The site on rice chloroplast thioredoxin M3 posed a problem of mixed chemistry. Formed largely by loops, it placed a tryptophan, a cysteine and several prolines beside acidic side chains, an arginine and exposed backbone. A binder had to cover the nonpolar surface without leaving buried polar groups unpaired.

Target thioredoxin domain: AYSPRGAKTITACSWNEYVICSDIPVLIEFWASWCGPCRMVHRIVDEIAQEYAGRIKCYKLDTDDYPQVATSYSIERIPTVLLFKDGEKTHSITGTLPKAVYVRAIEKSIS

Starting nanobody (VHH): EVQLLESGGGEVQPGGSLRLSCAASGSPISSISTSWYRQAPGKQREWVSTIKPDGGTLYAESVKGRFTISRDNAKNTLYLQMSSLRAEDTAVYYCARWGRSVDNPNGNQQYWGQGTLVTVKP

Residues are numbered sequentially along each chain, not by an antibody scheme. All structures and effects described here were predicted by a model, and none was tested experimentally.

The nanobody met the target with all three CDR loops and part of its framework. Each round made one mutation in the current lead, initially the starting design.

## Round 1: S33E

Binding with S33E was predicted to worsen sharply. Ser33 in CDR1 had hydrogen-bonded to target Asp64, whereas the mutant could not be placed reliably. Repulsion between neighbouring carboxylates was a plausible cause.

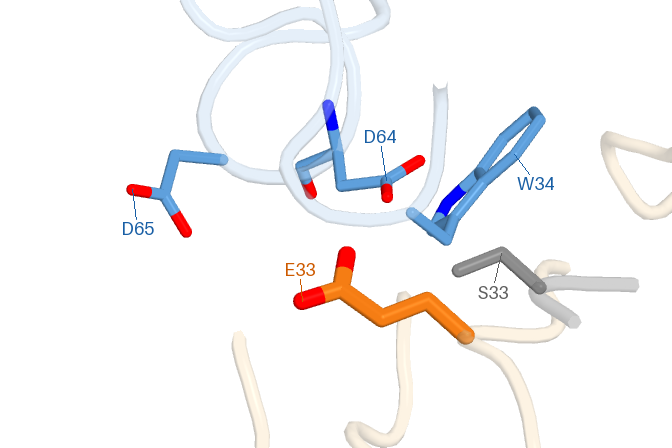
S33E near target Trp34, Asp64 and Asp65, with the old side chain gray, the new one orange and target residues blue. In every panel, a dashed line is a polar contact in that particular model; the text follows the consensus of the predictions, so the two can differ.

## Round 2: Q110H

Per the model, Q110H probably left recognition of the target intact. This CDR3 position retained its backbone-to-backbone hydrogen bond with target Glu76. Histidine added packing and further hydrogen bonding to that residue without evident benefit, so Gln110 stayed.

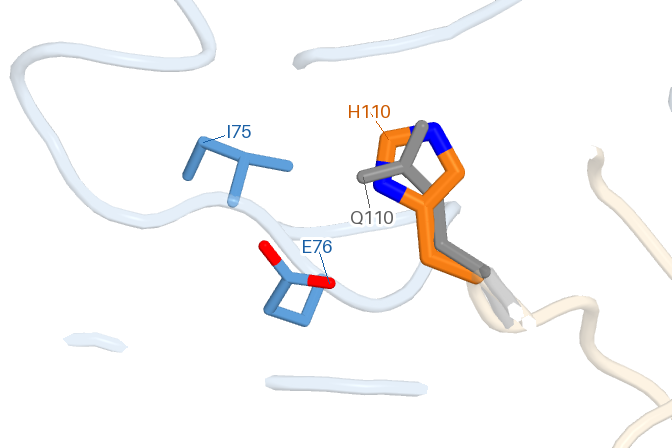
Q110H beside target Ile75 and Glu76.

## Round 3: W98L

According to the structural model, W98L greatly decreased binding. Trp98 in CDR3 had rested against target Trp34, Glu76, Arg77 and Ile78. Leucine gave no dependable complex, perhaps because it could not span the surface covered by the indole.

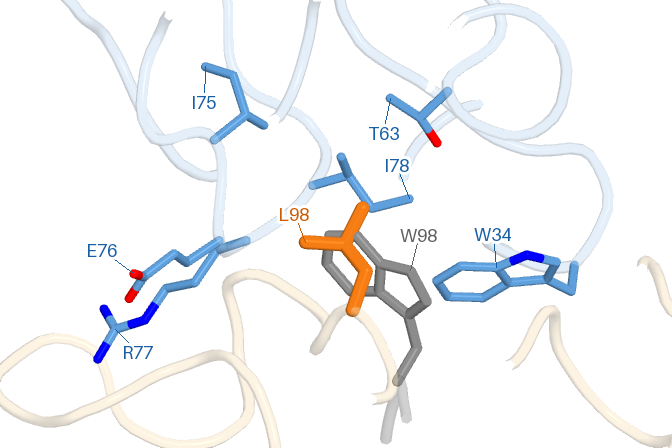
W98L among target Trp34, Glu76, Arg77 and Ile78.

## Round 4: W98V

Swapped into the current lead, W98V severely impaired predicted binding. The binder's placement again became uncertain. Together with leucine, valine suggested that hydrophobicity alone could not replace a broad, flat ring here.

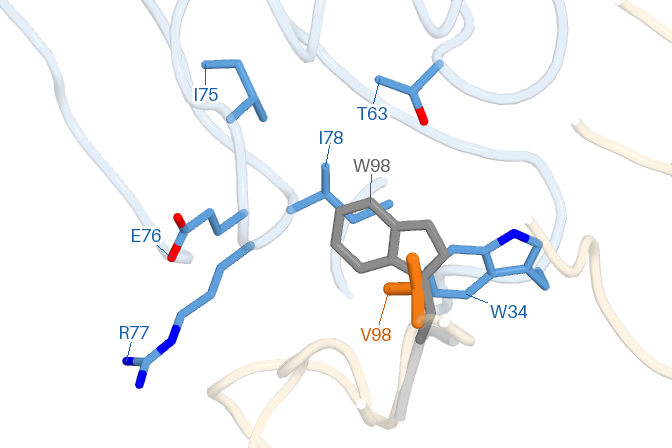
W98V among target Trp34, Glu76, Arg77 and Ile78.

## Round 5: L58I

Computed binding held with L58I. At this CDR2 position, both isomers lay against target Asp65 and Pro67, so the location of the branch appeared to matter little. The lead kept Leu58.

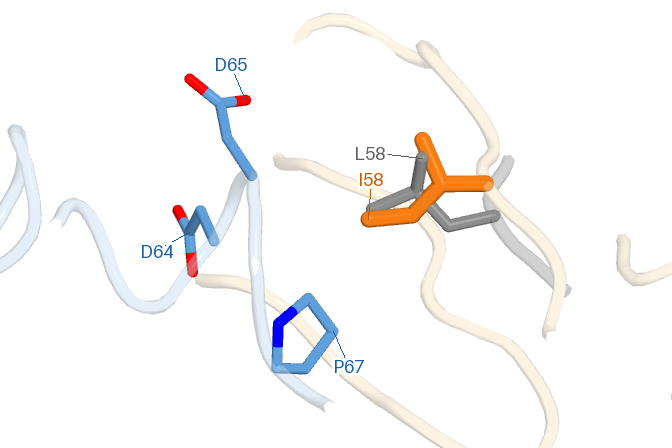
L58I near target Asp64, Asp65 and Pro67.

## Round 6: K52A

The model indicated that K52A probably impaired recognition severely. Lys52 in CDR2 had packed against target Asp64 and formed a salt bridge with target Asp65. Alanine yielded no reliable arrangement, consistent with this acidic patch needing lysine's charge, its reach or both.

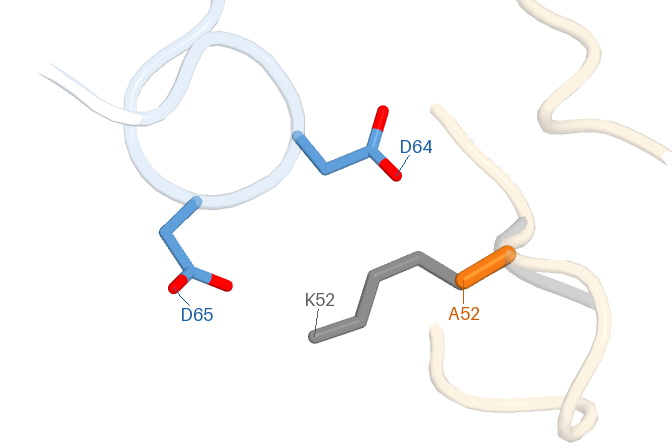
K52A laid onto the earlier design's pose, with target Asp64 and Asp65.

## Round 7: S33K

In the structural model, S33K strongly decreased binding. Although lysine could in principle pair with target Asp64, the serine's partner, no trustworthy complex emerged. A long cation may have fitted poorly where binder Lys52 already contacted that aspartate.

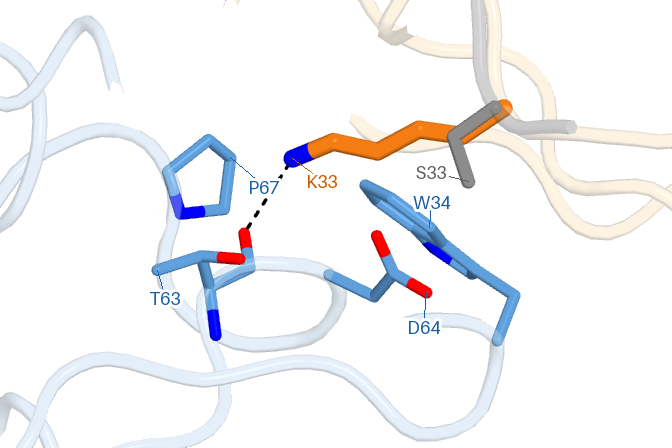
S33K near target Trp34, Thr63, Asp64 and Pro67.

## Round 8: N106Q

Introduced into the current lead, N106Q did not appreciably alter predicted binding. The backbone hydrogen bond at this CDR3 position moved from target Thr96 to target Arg77, while binder Pro105 took up bonding to Thr96. The exchange appeared even and was not carried forward.

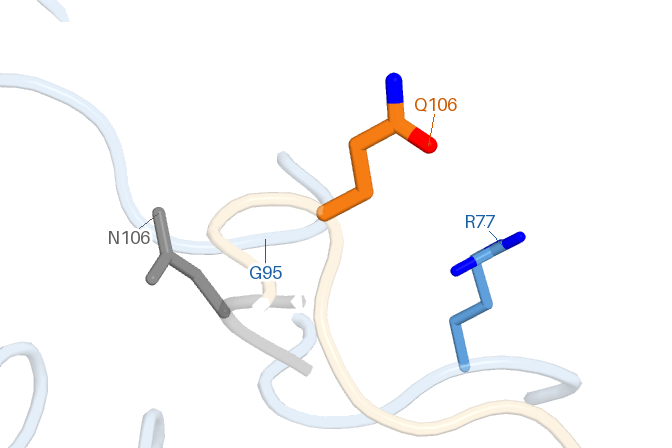
N106Q with target Arg77 and Gly95, the old binder laid onto the new pose.

## Round 9: G107I

Predicted binding with G107I improved greatly. Gly107 in CDR3 had only grazed target Pro37, Ile78 and Pro79, whereas isoleucine settled against target Arg77, Thr94 and Gly95. Binder Gln110 gained packing with target Glu76, although binder Gln109 lost its hydrogen bond to target Arg77. Added burial, and possibly a stiffer loop, could explain the gain. This variant became the lead.

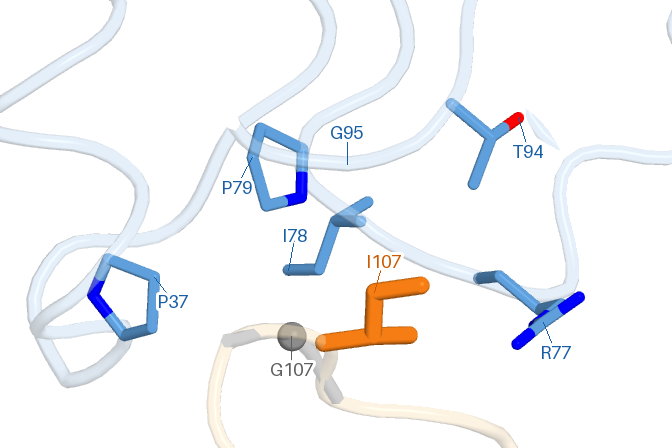
G107I among target Pro37, Arg77, Ile78, Pro79, Thr94 and Gly95.

## Round 10: Q109L

Per the model, Q109L probably impaired recognition. Gln109 in CDR3 had lain against target Arg77, but leucine scarcely reached it or the adjacent Glu76. Binder Trp112 also lost a hydrogen bond to that glutamate. This charged surface seemed to suit an amide better than a hydrocarbon.

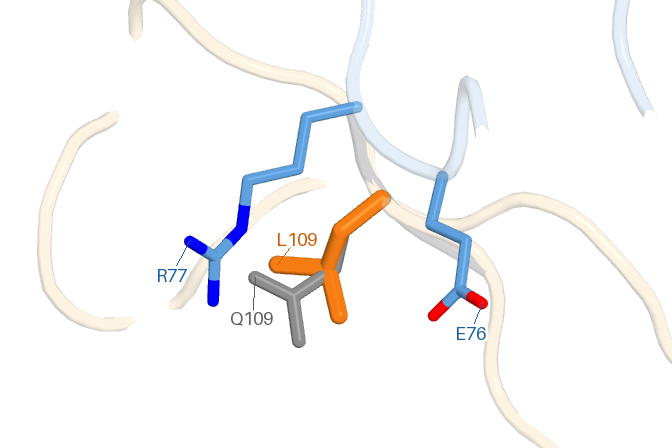
Q109L beside target Glu76 and Arg77.

## Round 11: S33H

According to the structural model, S33H decreased binding. Histidine preserved the hydrogen bond to target Asp64 and packed against it. However, binder Lys52 and Leu58 lost their packing with target Asp64 and Asp65, respectively, suggesting that the ring crowded CDR2.

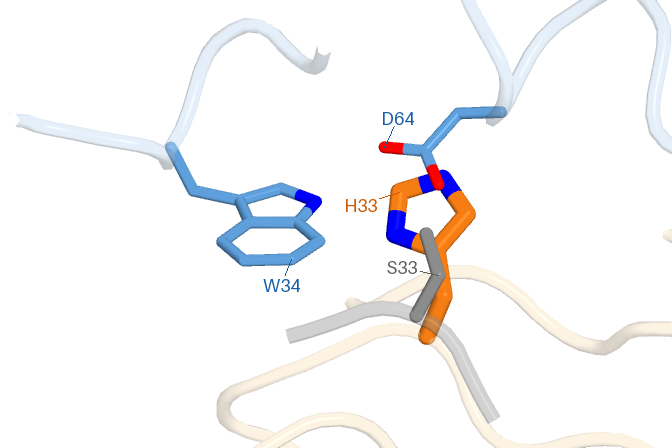
S33H with target Trp34 and Asp64.

## Round 12: I32T

Swapped into the current lead, I32T boosted predicted binding and was carried forward. This CDR1 position remained against target Trp34, now joined by binder Pro53, while binder Leu58 lost contact with target Pro67. The smaller threonine may have let CDR1 and CDR2 close around the target's indole.

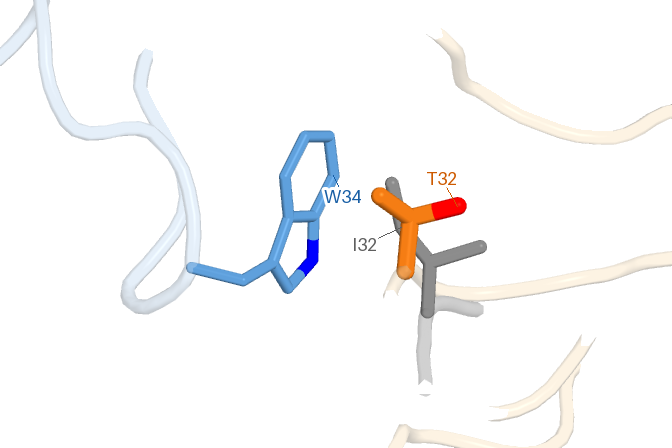
I32T beside target Trp34.

## Round 13: P53A

Binding with P53A was predicted to hold. Unlike the proline, alanine had no persistent contact with target Trp34. Binder Asn106 also left target Pro37, while binder Leu58 regained target Pro67. The proline contact thus appeared dispensable and was unlikely alone to explain the previous gain. The lead retained Pro53.

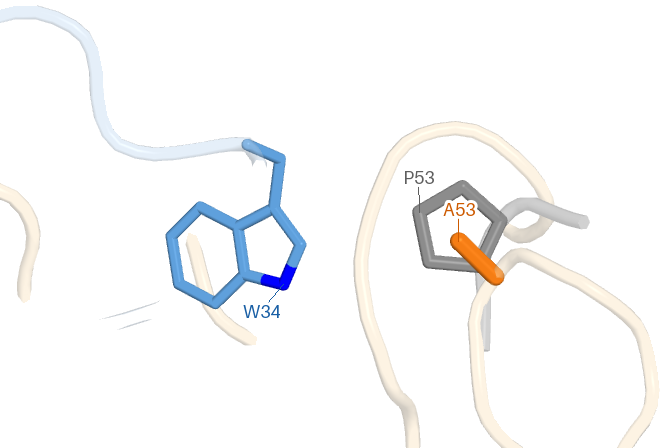
P53A beside target Trp34.

## Round 14: I107V

The model indicated that I107V probably preserved recognition. Valine kept packing with target Arg77 but not Thr94 or Gly95, and binder Gln109 recovered its hydrogen bond to the arginine, perhaps in compensation. Either β-branched residue seemed adequate, and Ile107 stayed.

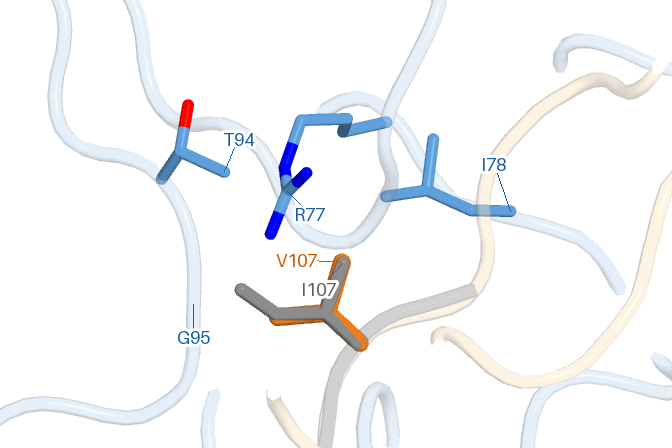
I107V among target Arg77, Ile78, Thr94 and Gly95.

## Round 15: N108Y

In the structural model, N108Y increased binding, giving a new lead. Like asparagine, tyrosine at this CDR3 position touched target Trp34 and bonded backbone to backbone with target Ile78, but it also reached target Cys35 and Pro37. Covering this nonpolar patch apparently outweighed the loss of packing between binder Gln110 and target Glu76.

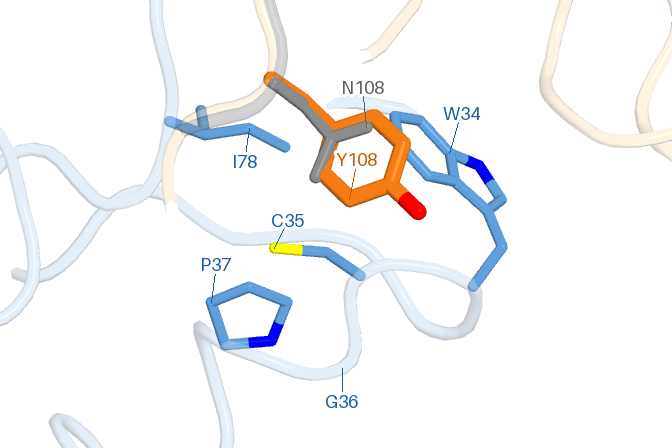
N108Y among target Trp34, Cys35, Gly36, Pro37 and Ile78.

## Round 16: S33Q

Placed in the current lead, S33Q left predicted binding essentially unaltered. By now, Ser33 hydrogen-bonded to target Trp34 and Asp64 and packed against the former. Glutamine gave up the tryptophan but bonded to and packed against Asp64, and it also bonded to the backbone of target Thr63. Binder Tyr37 and Trp47 gained contacts with target Thr71, as did binder Leu58 with target Pro67. A longer side chain thus seemed acceptable if neutral and flexible, although serine was retained.

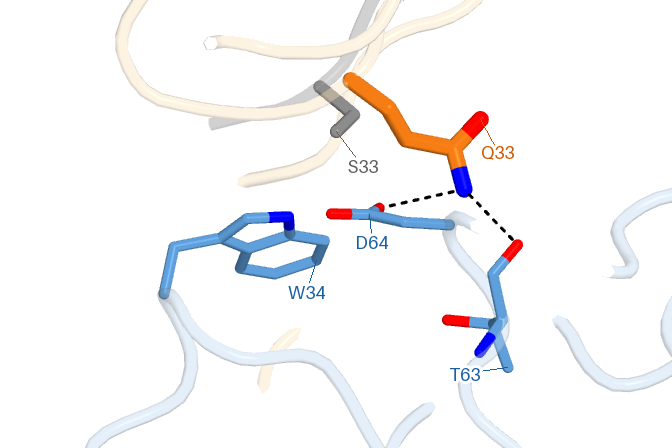
S33Q near target Trp34, Thr63 and Asp64.

## Round 17: S33H

Computed binding with S33H, now alongside Thr32 and Tyr108, worsened sharply. Histidine engaged target Asp64 but lost the serine's contacts with target Trp34, from which binder Thr32 and Pro53 also withdrew. Binder Lys52 no longer packed against Asp64. The penalty exceeded that in round 11, possibly because this lead had more contacts around the tryptophan to disrupt.

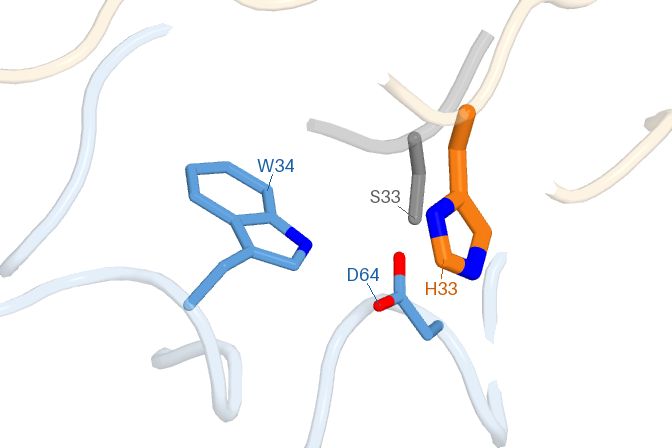
S33H beside target Trp34 and Asp64.

## Round 18: S33W

Per the model, S33W probably caused a large loss of recognition. The new indole lay against target Trp34 and Asp64 without the serine's hydrogen bonds. Binder Thr32 lost target Trp34, and binder Lys52 lost both its packing with target Asp64 and its salt bridge to target Asp65. The bulky ring presumably displaced these neighbours.

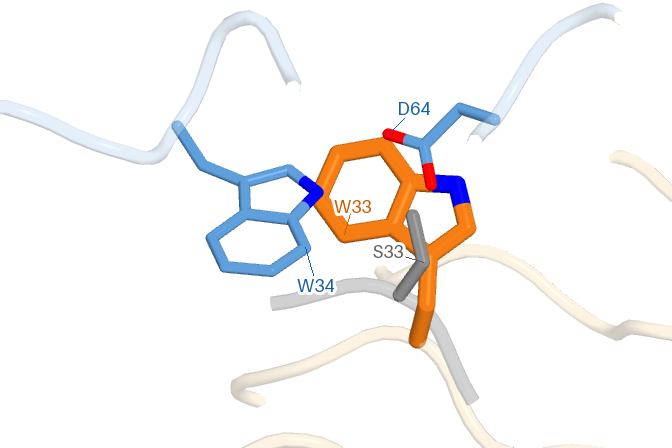
S33W beside target Trp34 and Asp64.

## Final design and interface preferences

The best design combined I32T, G107I and N108Y and was predicted to bind far better than the starting nanobody.

Final sequence: EVQLLESGGGEVQPGGSLRLSCAASGSPISSTSTSWYRQAPGKQREWVSTIKPDGGTLYAESVKGRFTISRDNAKNTLYLQMSSLRAEDTAVYYCARWGRSVDNPNIYQQYWGQGTLVTVKP

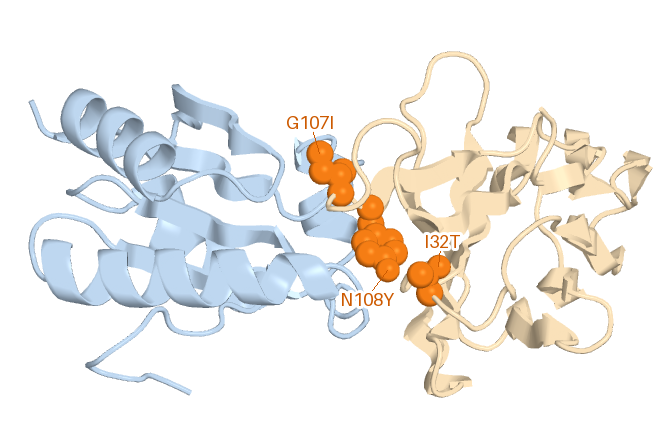
The whole final complex, with the target pale blue, the binder pale orange and side chains differing from the start as orange spheres.

The predictions favored a binder that surrounded target Trp34 and covered the surface beside it. In CDR3, this meant tryptophan at 98, isoleucine or valine at 107 against target Arg77, and tyrosine at 108 reaching target Cys35 and Pro37. Backbone bonds from binder positions 108 and 110 to target Ile78 and Glu76 survived side-chain changes. In CDR1, threonine was preferred to isoleucine at 32, and position 33 called for a neutral hydrogen-bonding residue without a ring, either serine or glutamine. Binder Lys52 complemented the target's acidic pair, while framework Tyr37 and Trp47, which were never varied, lay against the neighbouring helix.

Binder positions 53, 58, 106 and 110 tolerated the substitutions tried. The predictions argued against charges or rings at 33, smaller aliphatic residues at 98, truncation of Lys52, glycine at 107 and leucine at 109.